# Substitutions in a nanobody modelled against an antibiotic biosynthesis monooxygenase

A helical arginine, surrounded in the starting model by aromatic and acidic binder side chains, was the most distinctive residue of the site. The target was an antibiotic biosynthesis monooxygenase from the Terrabacteria group, possibly a single domain of it, and the binder was a nanobody. Nothing was assayed, and all structures and binding effects were computed predictions.

Target sequence: MYGLHGRIVATPGGGDALVALLLEGADGLADMESCRLYVISRDLKDPDAAWITEVWTDRAAHDASLKDERVREVIRRARPLIASMSDSMELVPVGGKGL

Starting nanobody: EVKLVESGGGLVQPGGSLRLSCAASGSTSLFPIMGWYRQTPGKQRDLVADIFLDGTTYYGDSVKGRFTISRDNTKNTVYLQMNSLKPEDTAVYYCYGETRSGGFYWGQGTQVTVSS

Modelled complex:
Amino acid sequence: MYGLHGRIVATPGGGDALVALLLEGADGLADMESCRLYVISRDLKDPDAAWITEVWTDRAAHDASLKDERVREVIRRARPLIASMSDSMELVPVGGKGL
Amino acid sequence: EVKLVESGGGLVQPGGSLRLSCAASGSTSLFPIMGWYRQTPGKQRDLVADIFLDGTTYYGDSVKGRFTISRDNTKNTVYLQMNSLKPEDTAVYYCYGETRSGGFYWGQGTQVTVSS
């Protein structure tokens, strides 16, 4: 399995709009069985920051999702709302509840 | 640290051409997606074009047929050839890159002005 965990900071005041778009993107993944987990979280200390936790069957499945037209549409709309991005962690999920 | 540096902006007459470049540094991996957005004062950044590592492209409707995005993966660089420029193309053009791990990086922007 392939895991990602990262933080996205919206433009000032854009946190709610960013989270809404990320949730719309997650809905587009609902029928994509290679995506095992996709959790969007608000940062408790910064209303304009969000965290994304992802688990995929493998890296290639994640990379292929970036070409899915529903995913691309959401990403293109989200880009203007993103001020900066922390480095994401690439992870090897080894198990856990919910997987 | 990942940095994106734009170049090639400037002043040009309507109907003219410009070529923008954006070089990425500080990454050991190529960006799966690179591209360009543009912004006029008081508005959100608008998509101009993006390009995947494999050369797949997407263009915003207002630039389709006039602009061409390309990339040189040996230099981790993306280009925007802008032909048949119109006054409404006047904006700050921002390079962006998306990492495999879901990150977005923006350049500082380069001004393009299309005026008589």

Numbering ran sequentially along each chain, not by an antibody scheme. The arginine, target Arg79, initially touched binder Tyr37, Tyr96 and Trp106 and formed salt bridges with binder Asp50 and Glu98. The binder's CDR3 loop also reached target Asp87 and Ser88. Each mutant of the binder was compared with the template, meaning the best design up to that point.

## Thr56 to Val, Tyr96 to Arg and Phe104 to Val

Owing to Thr56 to Val, Tyr96 to Arg and Phe104 to Val, the predicted complex weakened greatly. The mutant could not be placed reliably, so its contacts were unknown. Setting a positive charge beside target Arg79 and removing a ring from target Ile82 were both plausible causes.

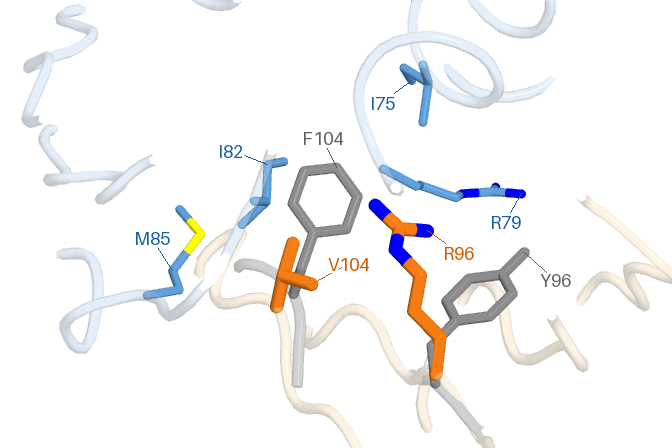
Phe104 to Val and Tyr96 to Arg overlaid on the starting pose near target Ile75, Arg79, Ile82 and Met85, with old side chains gray, new ones orange and target residues blue. Dashes in these pictures mark polar contacts in a single prediction; the text goes by what most predictions agree on, which may be fewer bonds.

## Ser101 to Thr

With Ser101 to Thr, the binder was predicted to bind more avidly, and this mutant became the template. Threonine kept a backbone hydrogen bond to target Ser88, added one to target Asp87 and rested against target Leu4 and Glu90. Its extra methyl group probably helped seat CDR3, where neighbouring Arg100 gained bonds to target Tyr2 and Glu90.

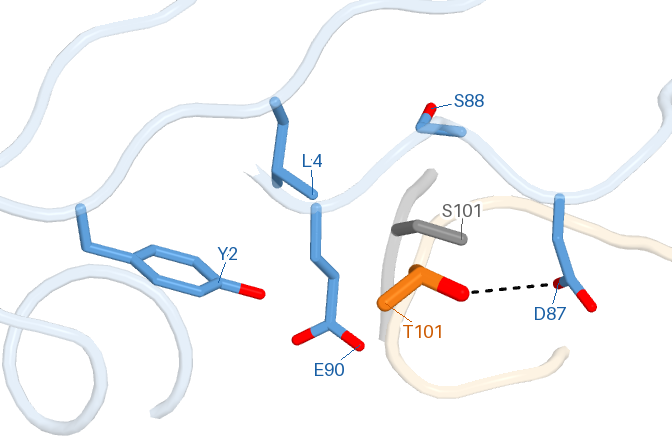
Ser101 to Thr beside target Tyr2, Leu4, Asp87, Ser88 and Glu90.

## Ile33 to Ser, Asp50 to Glu and Gly103 to Asp

Versus the template, the mutant combining Ile33 to Ser, Asp50 to Glu and Gly103 to Asp bound far better in the model, and was carried forward. Glycine had offered only a backbone hydrogen bond to target Asp87. Aspartate lay along target Met85 and Ser86 and bonded to the backbone of target Asp87 and Ser88, whose amide groups would suit a carboxylate. In CDR2, the longer Glu50 kept its salt bridges and added packing against target Arg76, while CDR1 position 33 still only grazed target Arg72.

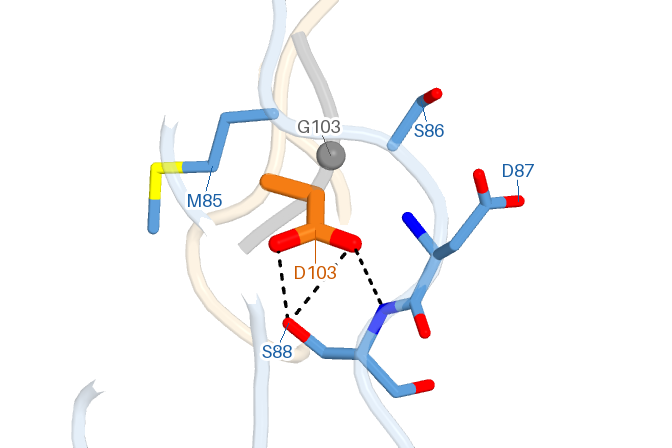
Gly103 to Asp along target Met85, Ser86, Asp87 and Ser88.

## Glu98 to Met

When Glu98 to Met was applied, predicted binding fell sharply. This CDR3 residue exchanged salt bridges with target Arg72 and Arg79 for a nonpolar contact with target Leu66, and binder Asp103 lost its bonds to the target backbone. Hydrophobic packing apparently could not replace the charge.

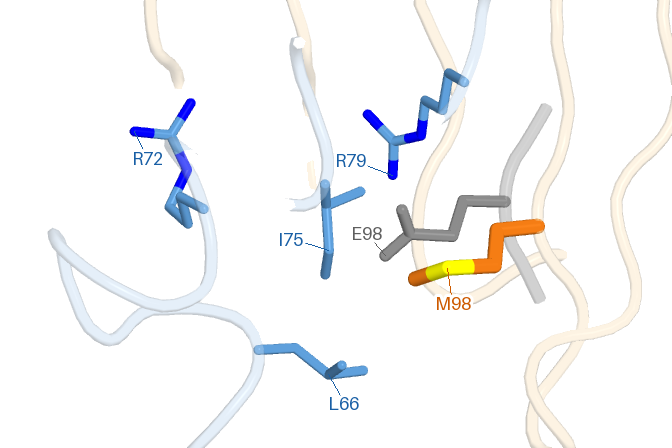
Glu98 to Met among target Leu66, Arg72, Ile75 and Arg79.

## Ser33 to Val, Phe52 to Tyr and Arg100 to Pro

Against the template, Ser33 to Val, Phe52 to Tyr and Arg100 to Pro were predicted to leave a poorer binder. The tyrosine hydrogen-bonded to target Arg72 and Arg76, and the valine made little contact. Proline gave up the arginine's salt bridges to target Asp63 and Glu90, a likely cost that was not tested alone.

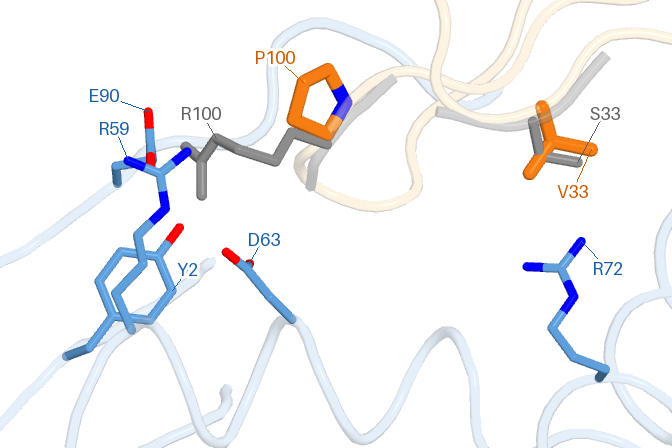
Arg100 to Pro and Ser33 to Val with target Tyr2, Arg59, Asp63, Arg72 and Glu90.

## Tyr96 to Asn, Glu98 to Arg and Gly102 to Lys

Adding Tyr96 to Asn, Glu98 to Arg and Gly102 to Lys made computed binding much weaker. The asparagine still touched target Arg79, and the lysine found a salt bridge with target Glu54. However, binder position 98 now presented a like charge to target Arg79, which probably outweighed that gain.

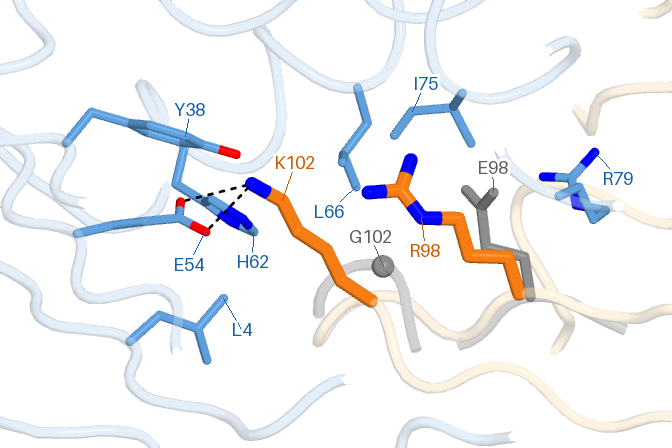
Gly102 to Lys and Glu98 to Arg near target Leu4, Glu54, His62, Leu66, Ile75 and Arg79.

## Tyr58 to Trp, Thr101 to Gln and Tyr105 to Phe

Owing to Tyr58 to Trp, Thr101 to Gln and Tyr105 to Phe, the modelled complex weakened markedly. Tryptophan lay against target Arg76 as tyrosine had, but glutamine lost the contact with target Leu4 and phenylalanine lost that with target Ser86. This suggested a looser CDR3, without singling out one substitution.

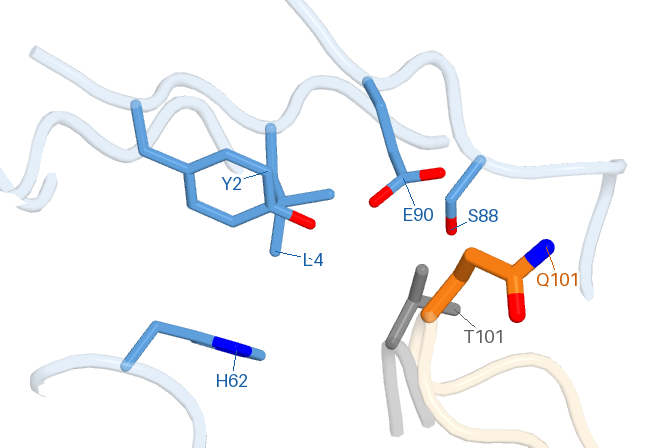
Thr101 to Gln beside target Tyr2, Leu4, His62, Ser88 and Glu90.

## Phe52 to Tyr

With Phe52 to Tyr, the binder was expected to bind about as before, and the template was kept. The CDR2 ring left target Lys67 but stayed on target Arg72. Salt bridges to those residues were lost while binder Ser33 and Glu50 gained bonds to target Arg79, apparently an even trade.

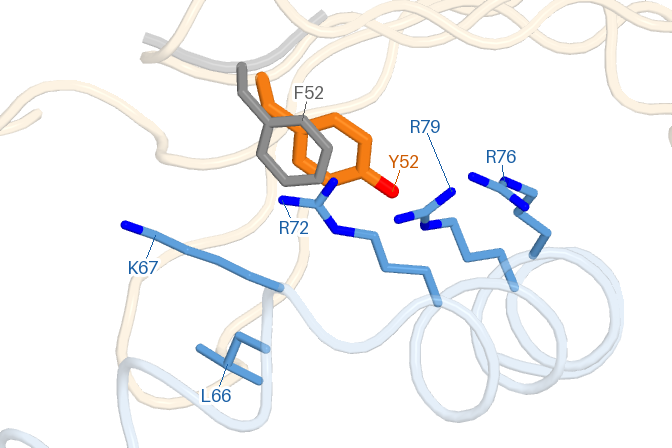
Phe52 to Tyr near target Leu66, Lys67, Arg72, Arg76 and Arg79.

## Ser33 to His

Versus the template, Ser33 to His was predicted to bind far worse. Histidine pressed against target Arg72, which serine had only brushed. Crowding was possible, but the contacts did not explain so large a loss.

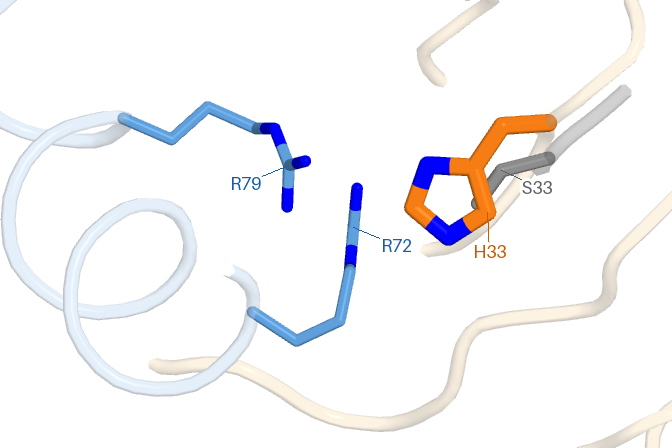
Ser33 to His beside target Arg72 and Arg79.

## Pro32 to Leu, Phe52 to Tyr and Phe104 to Leu

When Pro32 to Leu, Phe52 to Tyr and Phe104 to Leu were applied, predicted binding rose, and all three entered the template. In CDR1, Leu32 reached target Leu66, whereas proline had made no lasting contact. Binder Leu104 no longer packed against target Met85 but kept the backbone bond to it and still touched target Arg79 and Ile82. Since the tyrosine alone had been neutral, the gain probably involved one or both leucines.

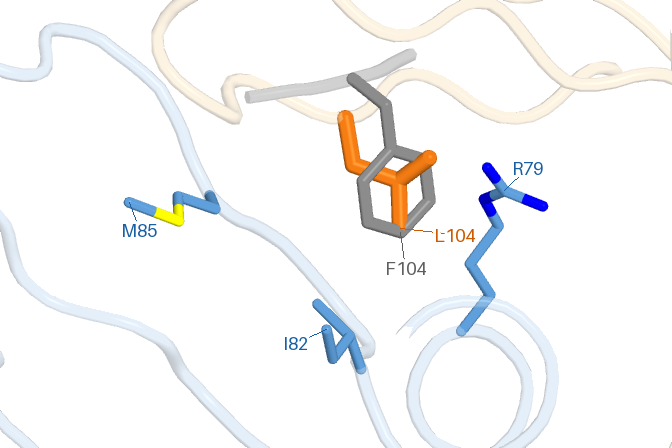
Phe104 to Leu among target Arg79, Ile82 and Met85.

## Tyr96 to Gln, Gly102 to Leu and Leu104 to Trp

Against the new template, Tyr96 to Gln, Gly102 to Leu and Leu104 to Trp were predicted to give a much poorer binder. The larger side chains added packing with target Leu66, Ile75 and Met85. Yet glutamine lacked tyrosine's hydrogen bond to target Arg79, and binder Asp103 came away from target Met85 and Ser86, suggesting that the bulk had displaced CDR3.

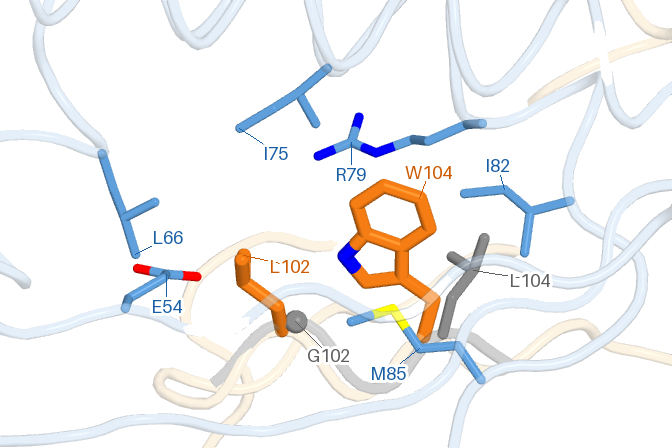
Leu104 to Trp and Gly102 to Leu near target Leu66, Ile75, Arg79, Ile82 and Met85.

## Tyr52 to Glu, Glu98 to Phe and Asp103 to Asn

Adding Tyr52 to Glu, Glu98 to Phe and Asp103 to Asn made modelled binding far weaker. Phenylalanine touched target Ile75 in place of the salt bridge to target Arg79, and asparagine lost the bond to the backbone of target Asp87. The new glutamate paired with target Arg72, but seemingly could not compensate for the acids removed from CDR3.

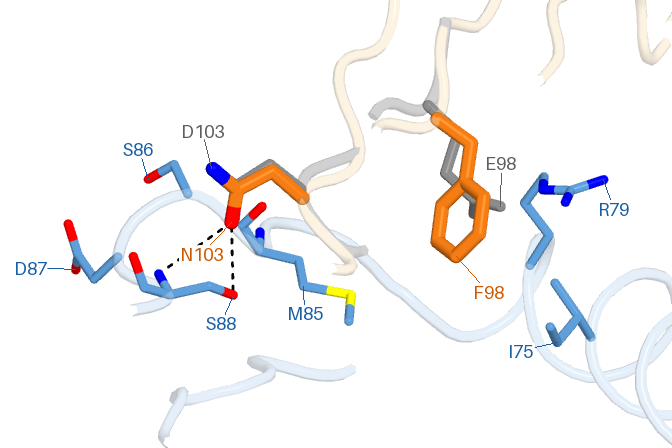
Asp103 to Asn and Glu98 to Phe with target Ile75, Arg79 and Met85 through Ser88.

## Asp103 to Ser

Owing to Asp103 to Ser, the predicted complex weakened. The short, neutral serine only skimmed the target loop from Met85 to Ser88, losing the aspartate's packing and hydrogen bonds. This single substitution supported a contribution from the aspartate itself.

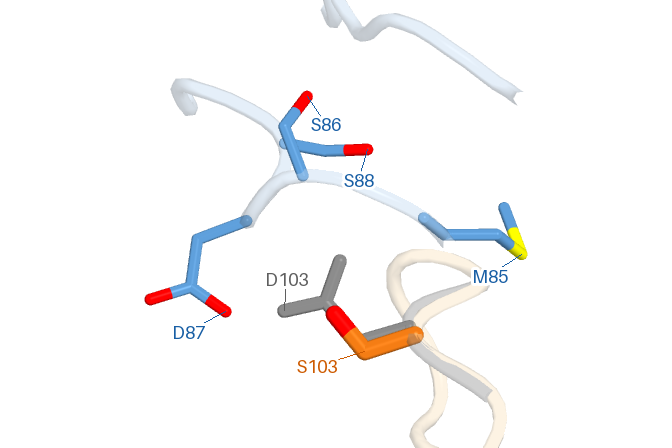
Asp103 to Ser along target Met85, Ser86, Asp87 and Ser88.

## Tyr52 to Phe, Tyr96 to Trp and Asp103 to Asn

With Tyr52 to Phe, Tyr96 to Trp and Asp103 to Asn, the binder was expected to bind much less avidly. Packing persisted at each position, but tryptophan made no hydrogen bond to target Arg79 and asparagine made none to the backbone of target Asp87. Similar shapes appeared insufficient without the matching polar groups.

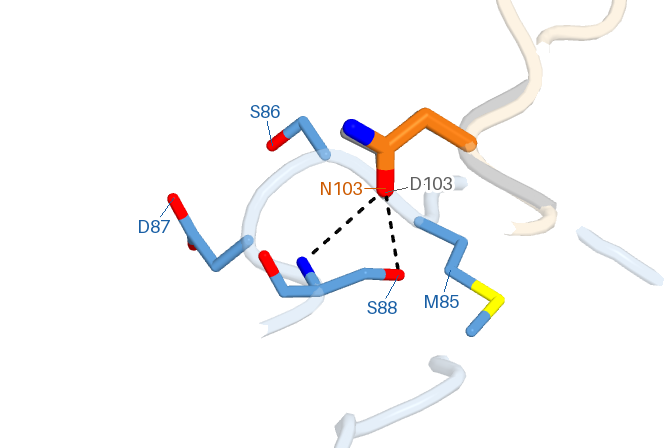
Asp103 to Asn beside the target loop from Met85 to Ser88.

## Glu98 to Val

Versus the template, Glu98 to Val bound far worse in the model. Valine scarcely reached target Arg79, which lost the salt bridge as well as its hydrogen bonds with binder Ser33 and Tyr37. As with methionine, removal of the negative charge was the likeliest cause.

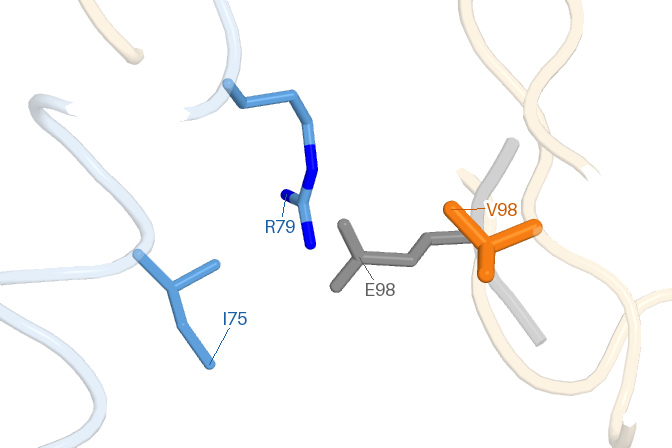
Glu98 to Val beside target Ile75 and Arg79.

## Tyr52 to Gln, Gly102 to Ser and Leu104 to Arg

When Tyr52 to Gln, Gly102 to Ser and Leu104 to Arg were applied, computed binding dropped steeply. Glutamine stayed on target Arg72, and serine made little contact. The arginine still touched target Ile82 but lost leucine's packing with target Arg79 and backbone bond to target Met85, perhaps because a cation suited this nonpolar, arginine-flanked patch poorly.

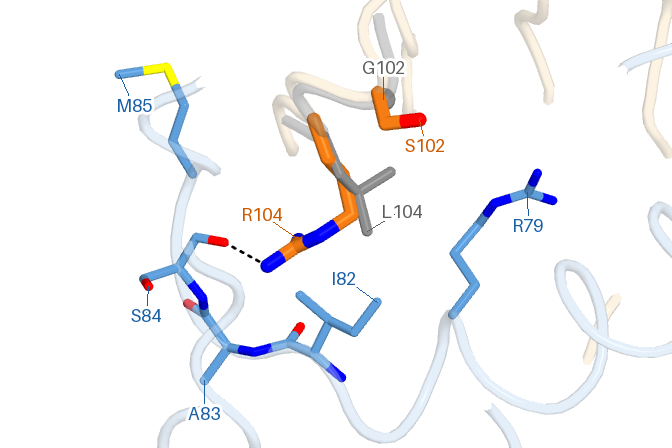
Leu104 to Arg and Gly102 to Ser near target Arg79 and Ile82 through Met85.

## Thr101 to Ile

Against the template, Thr101 to Ile was predicted to leave binding essentially unchanged, and it was not adopted. Isoleucine kept the contacts with target Leu4 and Glu90 and replaced the hydrogen bond to target Ser88 with packing. Given the serine and glutamine results, a beta-branched shape seemed to matter more than a hydroxyl.

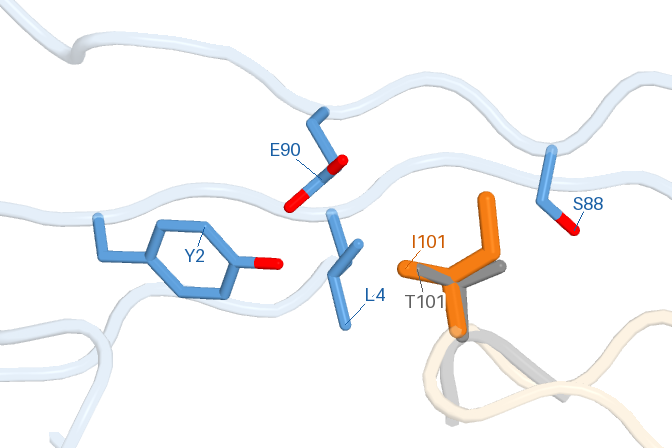
Thr101 to Ile beside target Tyr2, Leu4, Ser88 and Glu90.

## Ser33 to Val, Glu50 to Asp and Arg100 to Pro

Adding Ser33 to Val, Glu50 to Asp and Arg100 to Pro made predicted binding weaker. Valine lost the hydrogen bond to target Arg79, aspartate kept the salt bridges but not the packing against target Arg76, and proline again gave up target Asp63 and Glu90. Any of these losses could have contributed.

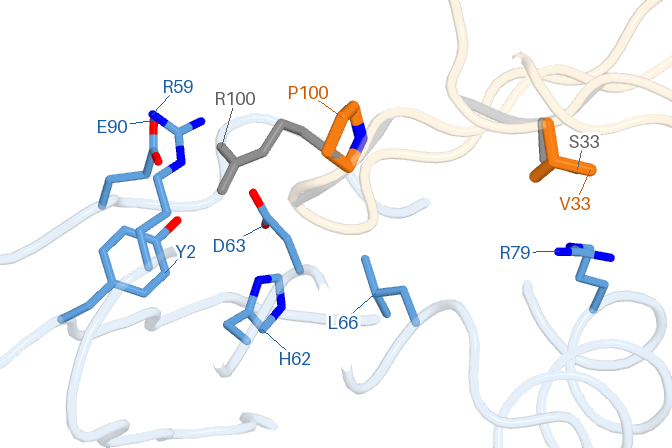
Arg100 to Pro and Ser33 to Val near target Tyr2, Arg59, Asp63, Arg79 and Glu90.

## Glu50 to Lys

Owing to Glu50 to Lys, the modelled complex weakened severely, and no dependable binding geometry emerged. Glutamate had paired with target Arg76 and Arg79, so repulsion of the lysine was the probable explanation.

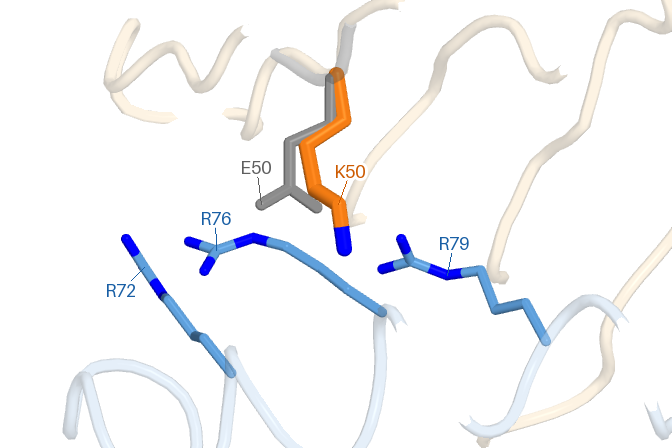
Glu50 to Lys overlaid on the template's pose near target Arg72, Arg76 and Arg79.

## The resulting design and the target's preferences

The best design carried Pro32 to Leu, Ile33 to Ser, Asp50 to Glu, Phe52 to Tyr, Ser101 to Thr, Gly103 to Asp and Phe104 to Leu. It was predicted to bind far better than the starting nanobody, with a confidently modelled interface.

Final sequence: EVKLVESGGGLVQPGGSLRLSCAASGSTSLFLSMGWYRQTPGKQRDLVAEIYLDGTTYYGDSVKGRFTISRDNTKNTVYLQMNSLKPEDTAVYYCYGETRTGDLYWGQGTQVTVSS

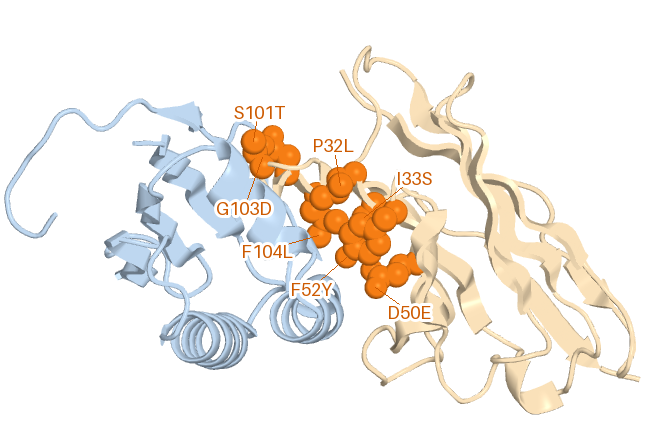
The whole final complex, with the target pale blue, the binder pale orange and side chains that differ from the start as orange spheres.

Along the target helix bearing Arg72, Arg76 and Arg79, the predictions favored acids at binder positions 50 and 98, with glutamate at both in the best design. Binder Tyr37, Tyr96 and Trp106 packed around target Arg79, and the small, polar binder Ser33 hydrogen-bonded to it. Of those rings only Tyr96 was varied, always unfavorably but never alone.

In CDR3, the predictions favored Asp103 against the backbone of target Asp87 and Ser88, and threonine or isoleucine at position 101 against target Leu4. Evidence from combined substitutions also favored binder Arg100 between target Asp63 and Glu90, and leucines at binder positions 32 and 104 against target Leu66 and Ile82, respectively.

The predictions disfavored positive charge facing target Arg76 and Arg79, removal of the acids at binder positions 98 and 103, and histidine at binder position 33. Less certainly, they also disfavored added bulk at binder positions 102 and 104, where new packing came with the loss of established contacts.